Editing a minibinder against an ASCH domain protein

The target is an ASCH domain-containing protein from Bacilli.

Target sequence: MTHATEINTYWQTFVKEHKLHHATYEAWAFGNTVSMANELADLTFRGIKTATTSAYDLYEEDEAYPQVGEYNMILDGSGHPVCITQTVVVEVIPYKNMTAEHAYHEGEGDQTLTYWRRVHEPFFKQEYAEAGKTFTENMNCLCEVFKVVG

Starting binder: MRYRILRGFRLSDDNTEEELREIAKKARKRFLRKLKALKDPEQKEFAINEYEVFMDRIRFLLQ

The predicted pose of the binder on its target:
């Protein structure tokens, strides 16, 4: 079974079960390596990870911001579907104002804000540098909260 | 952490062939630009795999 066939079958099963019409989805993996994607997908499947963060200011002109109600098929690091989430909150807050509550729901490590910053600061520094920009603690974090629905 | 080479490209059974081909053009352009900016071989491999999965989905829908 190809990745496309497996992903489509997973999606069509979900669509039929929930009687969705004209619904769209993105299929993607968390993180930027195979190992991280596997870990974060597992945390999401287990209900430990219910939030994620992206750099709001780095969305390009043709990149749609996430919106409440959107479906996402979470893939593991090998591209296999693990679960489907639905976005329930979208909020923008400065990195310097990040909360222990959001960090807890990101689900990583010991689920503390300290651990979250240790992982995310290098990640955002790299992402900003790739865009020809400089990370500062004033950067805007696009925070999503989601629930597993399939 | 929601960072991906190809974020914002939502697909459905309702996409027309014209829409899918336009999406594929945008995705290829962004992928090539972002791939050039990556230095870490492991991150490059992951980005290539994401692109291949995405393009496989496009080809599947164009059938």
């Amino acid at each position: 079974m190809t990745h496309a066939t497996e992903i489509n079958t997973y999606w069509q099963t979900f669509v039929k079960e929930h009687k969705l019409h004209h619904a769209t989805y993105e299929a993607w993996a968390f993180g930027n390596t195979v190992s991280m994607a596997n870990e974060l997908a597992d945390l999401t499947f287990r209900g430990i990870k219910t939030a994620t963060t992206s750099a709001y200011d780095l969305y390009e002109e043709d990149e749609a911001y996430p919106q409440v109600g959107e479906y996402n098929m979470i893939l593991d690091g090998s591209g296999h579907p693990v679960c489907i989430t639905q976005t329930v909150v979208v909020e923008v807050i400065p990195y310097k104002n990040m909360t222990a509550e959001h960090a807890y729901h990101e689900g990583e490590g010991d689920q503390t804000l300290t651990y979250w910053r240790r992982v995310h600061e290098p990640f955002f520094k790299q992402e900003y540098a790739e865009a020809g920009k400089t990370f500062t603690e004033n950067m805007n974090c696009l925070c999503e909260v989601f629930k597993v629905v399939g | 952490m929601r960072y991906r080479i190809l974020r914002g490209f939502r697909l459905s059974d309702d996409n027309t062939e014209e829409e899918l081909r336009e999406i594929a053009k945008k995705a290829r352009k962004r992928f090539l630009r972002k791939l050039k900016a990556l230095k870490d071989p492991e991150q490059k491999e992951f980005a290539i795999n994401e692109y291949e999965v995405f393009m496989d989905r496009i080809r599947f829908l164009l059938q």

Every structure and binding outcome here is a computed prediction, and nothing has been measured.

In the M1F/R10M mutant, predicted recognition of the target equals that of the starting binder. Phe1 fills much the same site as Met1, against the target's Met36, His120 and Phe123. Met10 still lies along target residues 24 to 26 but gives up arginine's salt bridges to Glu26 and Glu70, apparently at little net cost. The starting binder remains the working design.

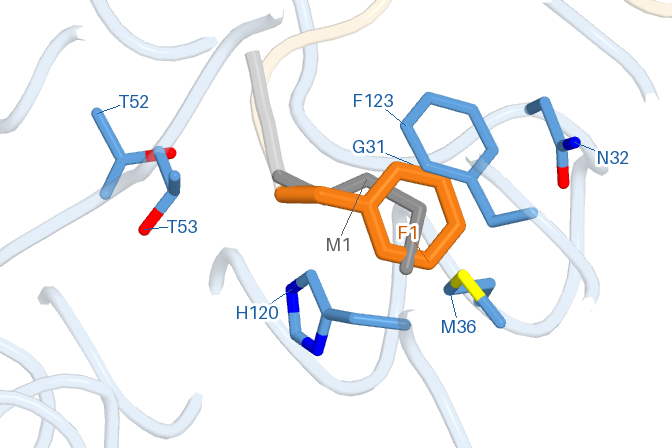
M1F near target Met36, His120 and Phe123, with the old side chain in gray, the new one in orange and target residues in blue. Dashes in these pictures mark polar contacts in a single prediction; the text follows the consensus of the predictions, so the two can differ.

For R7T/F9L/S12T, the predicted call is no effect on binding. Thr7 keeps contact with the target's Tyr59 but cannot replace arginine's salt bridges to Glu63 and Glu127. Leu9 and Thr12 do about what their predecessors did, brushing target Glu26 and resting on Thr24, respectively.

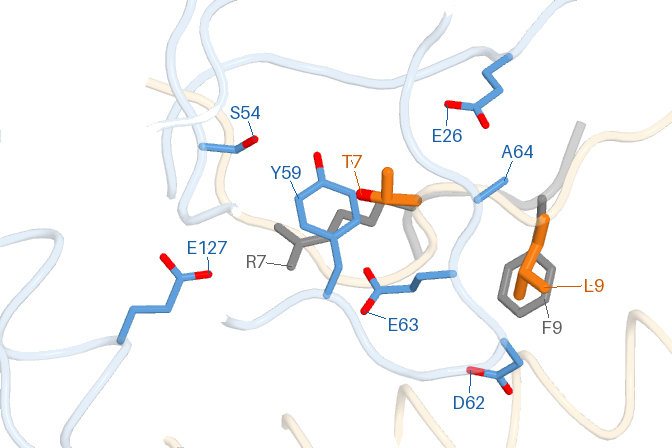
R7T/F9L with target Glu26, Tyr59, Glu63 and Glu127.

The R30G/F46Y change is predicted to hurt binding. Arg30, on the binder's first helix, pairs with the target's Asp62 and Glu63, whereas glycine makes no lasting contact and tends to loosen helices. Tyr46 keeps most of phenylalanine's packing around target Asn32 to Ala37. I suspect the loss of Arg30, though the edits are not separated.

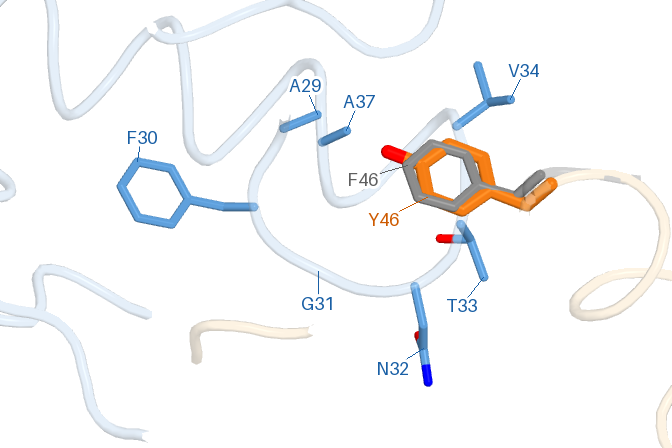
F46Y beside target Ala29, Asn32, Thr33, Val34 and Ala37.

As I read the prediction, R7K/R10K/K29R is a non-event for binding. Lys10 preserves the salt bridges to target Glu26 and Glu70, while Lys7 trades target Glu63 and Glu127 for Glu26. Position 29 has no stable contact either way.

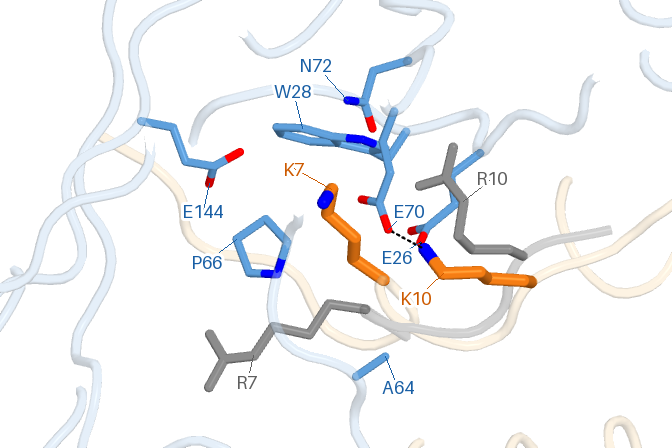
R10K and R7K near target Glu26, Trp28 and Glu70.

The short version for R7E/D14H/F46K: likely no change in predicted binding. Glu7 loses arginine's salt bridges and rests on target Trp28, while the binder's Arg4 takes over Glu63. His14 loses a hydrogen bond to target His22. Lys46 retains much of the old packing and hydrogen bonds to the backbone of target Ala29 and Gly31, so an aromatic ring seems optional here.

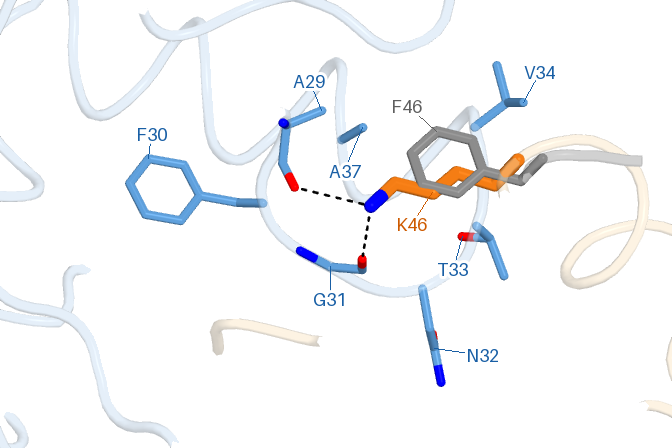
F46K with target Ala29, Gly31, Asn32 and Thr33.

In silico, R10Q/R30A/R33Y should lower affinity for the target. Gln10 manages only a hydrogen bond to target Glu26, and Ala30 and Tyr33 abandon the salt bridges to target Glu60, Asp62 and Glu63. Since losing Arg10 was tolerated earlier, the helix arginines facing that acidic loop are the likelier cause.

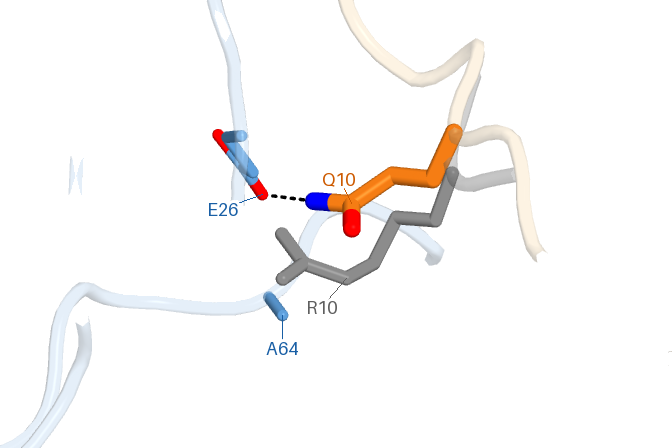
R10Q near target Glu26 and Ala64, with the old binder laid onto the new pose.

In the K34L/N49I mutant, predicted recognition is improved over the working design. Leu34 gives up lysine's salt bridge to target Glu60 and only grazes Glu130. On the binder's second helix, Ile49 packs against target Ser78, where asparagine had no steady partner. That added packing may help, as may residues better suited to helices, but neither edit is tested alone. This becomes the working design.

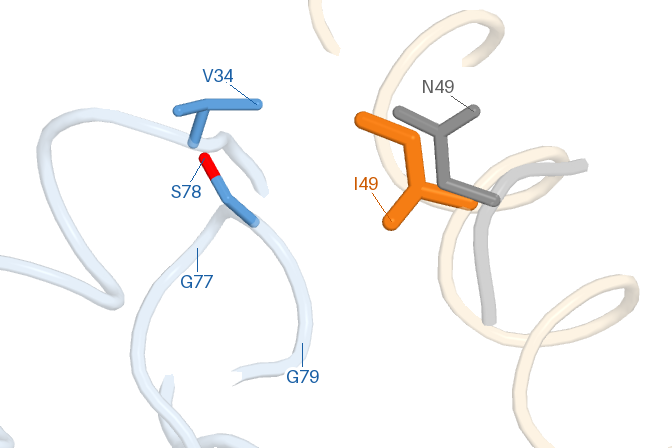
N49I near target Val34, Gly77, Ser78 and Gly79.

With A37I/F46Y, the prediction is that binding stays put. Ile37 leans on target Glu130 just as alanine did. Tyr46 adds hydrogen bonds to the backbone of target Ala29 and Gly31 but loses packing on Ala29 and Val34, which may be an even trade.

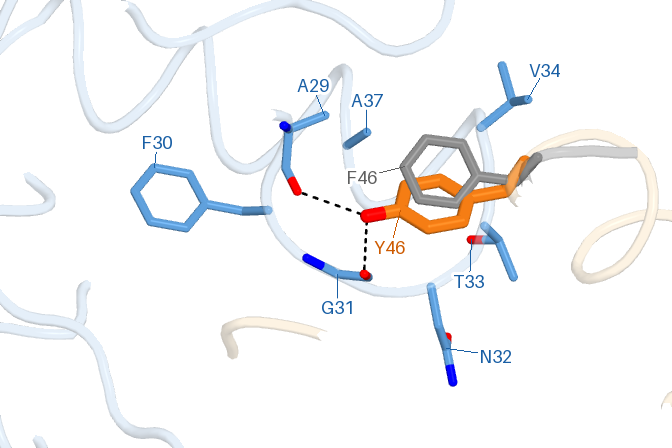
F46Y against the target stretch from Ala29 to Val34, plus Ala37.

The R33Y/L34V/D56P change is expected to weaken binding. Tyr33 swaps the salt bridge to target Glu60 for a hydrogen bond to the Glu130 backbone, and Val34 has no stable contact. Pro56 loses aspartate's hydrogen bond to target Ala4, and the binder's neighboring Arg57 loses packing on target Tyr25 and Ala27. Proline may distort the second helix, although R33Y has now appeared in both this setback and an earlier one.

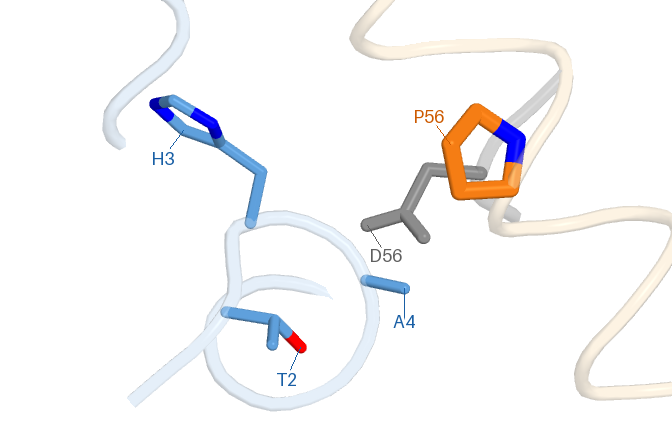
D56P beside target Thr2, His3 and Ala4.

The way I see it, L6F/F9L makes no difference to predicted binding. Both old side chains, in the binder's long opening loop, merely skim the target near Glu26, and neither replacement holds a contact. There seems little to lose.

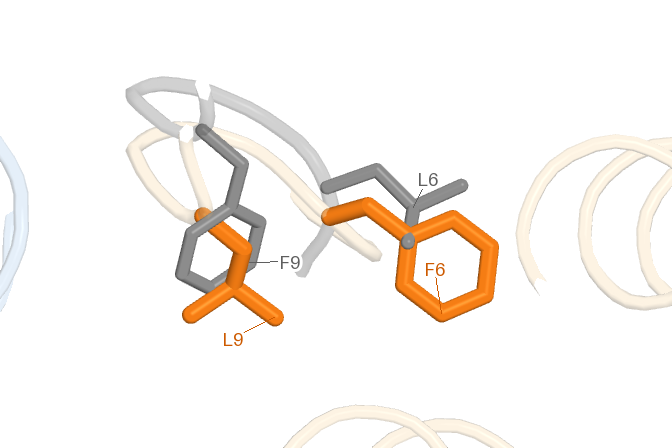
F9L and L6F, with no target residue close enough to be drawn.

In brief, R7T/F9L/E50Q likely leaves modelled binding unchanged. Thr7 again keeps target Tyr59 while losing the Glu63 salt bridge, and Leu9 stays marginal. Gln50 shifts from light contact with target Trp28 and Ala29 to equally light contact with Ala29, Asp76 and Gly77.

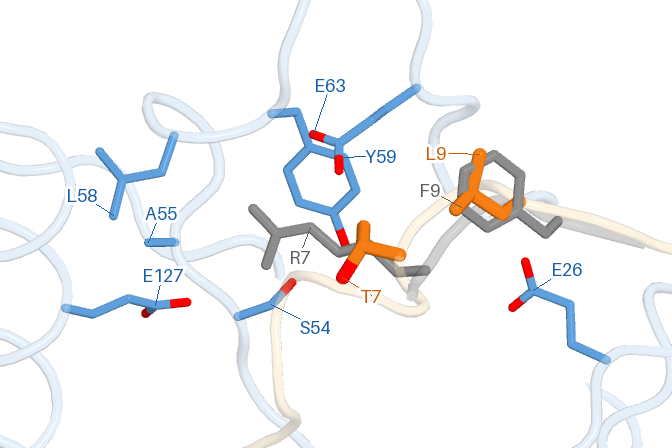
R7T/F9L near target Glu26, Leu58, Tyr59 and Glu63.

Computationally, L38E/E50K should not alter affinity. Glu38 gains a hydrogen bond to target Gln126 but sits close to the like charge of Glu130. Lys50 reaches the backbone of target Gly31, while the binder's Ile49 slips off Ser78. The gains and losses may cancel.

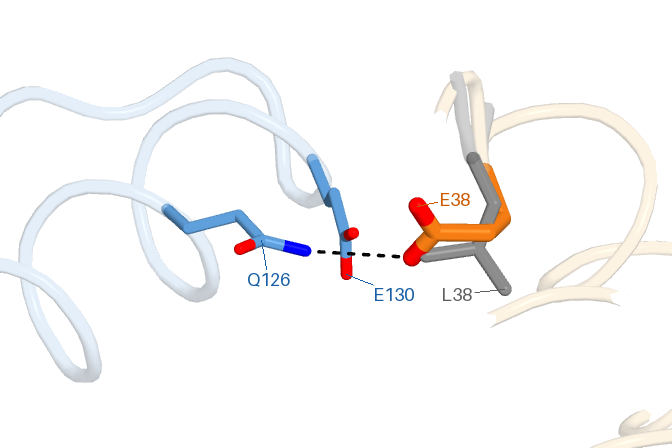
L38E with target Gln126 and Glu130.

In the F46Y/F60V mutant, predicted recognition is poorer than in the working design. Tyr46 keeps its packing and adds hydrogen bonds to the target backbone from Ala29 to Gly31. Val60 still touches target Ala4 but no longer reaches Asn8, and the binder's Asp56 loses its hydrogen bond to Ala4. Valine's poor fit in helices could matter, but the contacts do not settle the cause.

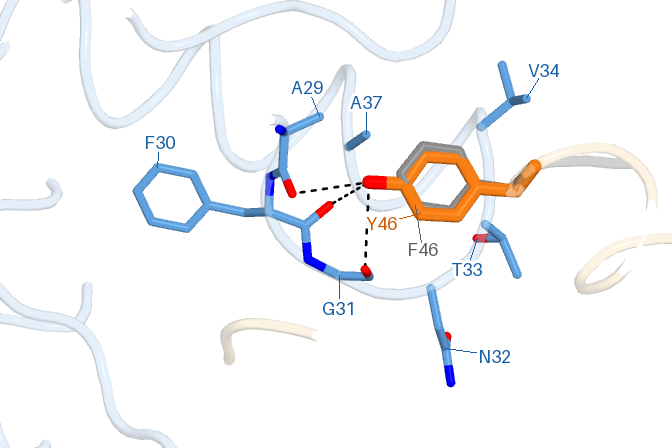
F46Y with target Ala29, Phe30, Gly31 and Asn32.

For A37K/Q43E/L61A, the predicted verdict is unchanged binding. Lys37 adds a hydrogen bond to the backbone of target Glu130. Glu43 keeps glutamine's contacts with target Asn32 and Gln126, at the price of a negative charge near Glu130. Position 61 has no regular partner before or after.

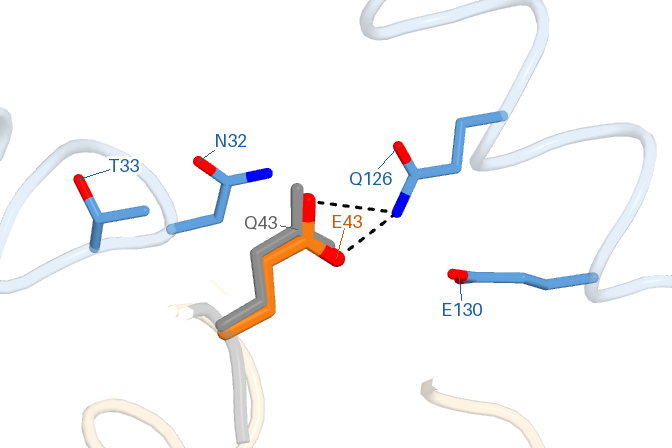
Q43E among target Asn32, Thr33, Gln126 and Glu130.

The R2H/R4H change is predicted to be neutral for binding. His2 loses the salt bridges to target Glu26 and Glu144, but stays on Trp28 and hydrogen bonds to Thr52, Thr53 and Glu144, which may compensate. His4 moves from target Glu127 to Trp28.

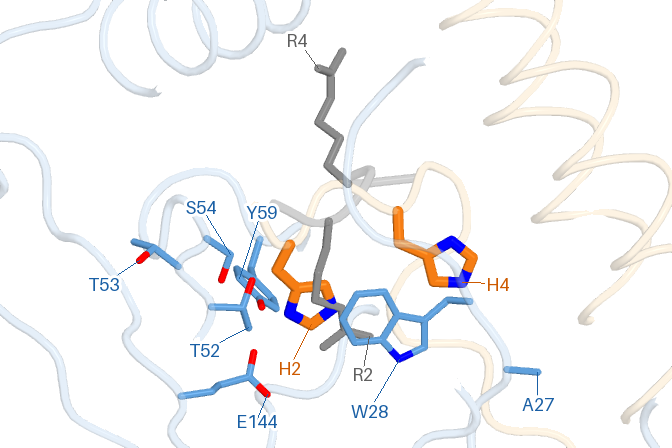
R2H/R4H near target Trp28, Thr52, Thr53 and Glu144.

To my eye, Y3H/R7Y/F60G is a wash for predicted binding. His3 keeps target Asn32 and adds Phe123, while Tyr7 keeps Tyr59 but loses Glu63. Gly60 gives up contact with target Ala4 and Asn8 altogether. Unless new contacts in the binder's loop mask a cost, lost Phe60 packing alone cannot explain the earlier F46Y/F60V result.

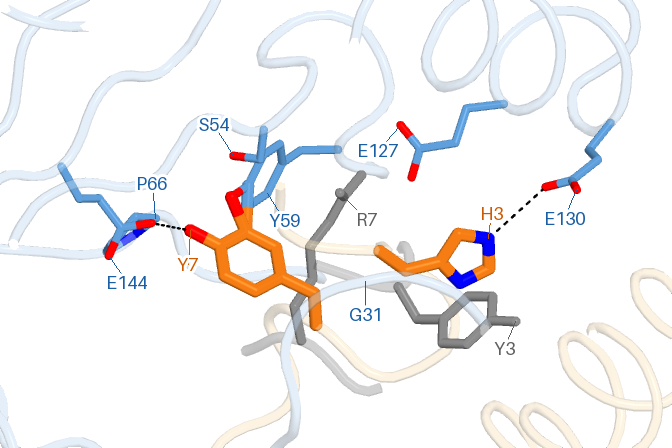
R7Y and Y3H with target Gly31, Tyr59, Glu127 and Glu130.

The short version for D13K/E50Q/D56M: likely better binding, by prediction. Met56 trades aspartate's contacts with target Ala4 for packing on His3. Lys13 holds no contact, and Gln50 only brushes target Ala29, Asp76 and Gly77, as it did in an earlier neutral mutant. Methionine suits a helix, and removing acidic side chains may suit this acidic target, but no single edit can claim the gain. This becomes the working design.

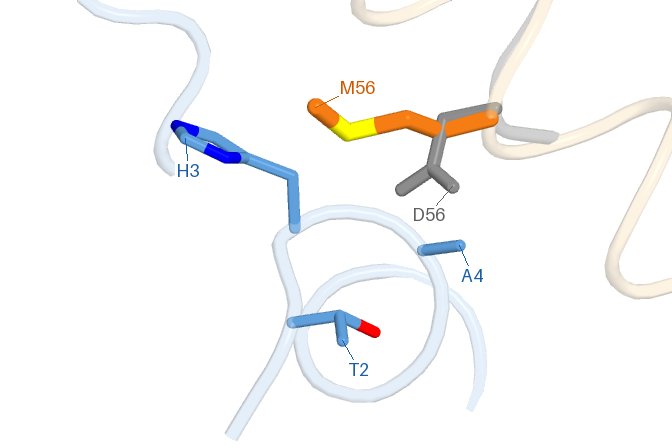
D56M beside target Thr2, His3 and Ala4.

The best design overall carries D13K/K34L/N49I/E50Q/D56M. It is predicted to bind better than the starting binder, and its interface is modelled with confidence.

Final binder: MRYRILRGFRLSKDNTEEELREIAKKARKRFLRLLKALKDPEQKEFAIIQYEVFMMRIRFLLQ

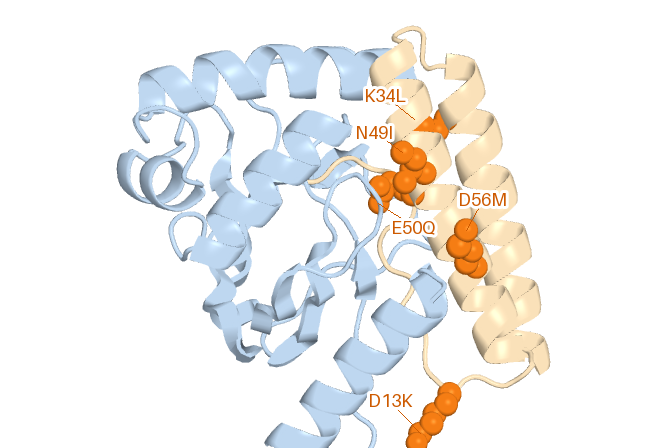
The final complex, with the target in pale blue, the binder in pale orange and side chains that differ from the start as orange spheres.

The predictions favor keeping positive charge at binder positions 30 and 33, opposite the target's Glu60, Asp62 and Glu63. Every mutant that replaces either arginine fares worse, though always alongside other edits. On the second helix they favor nonpolar side chains at 49 and 56, with isoleucine against target Ser78 and methionine against His3, as part of edit sets that also remove acidic residues at 13 and 50 and put leucine at 34. Position 46 seems to suit a long or bulky side chain along target Ala29 to Ala37. The binder's Val53 and Arg57 also carry the interface, on target His3 and on Ala4, Ile7, Tyr25 and Ala27 respectively, but are never varied.

The binder's opening loop makes extensive contacts yet is forgiving. Methionine or phenylalanine at position 1 fits against target Met36, His120 and Phe123, and the arginines at 2, 4, 7 and 10 can each be replaced in some mutant without a predicted loss. The things to avoid are stripping the first helix of its arginines, placing proline at 56, and pairing Tyr46 with Val60. Extra hydrogen bonds at position 46 bring no predicted gain in any combination tried.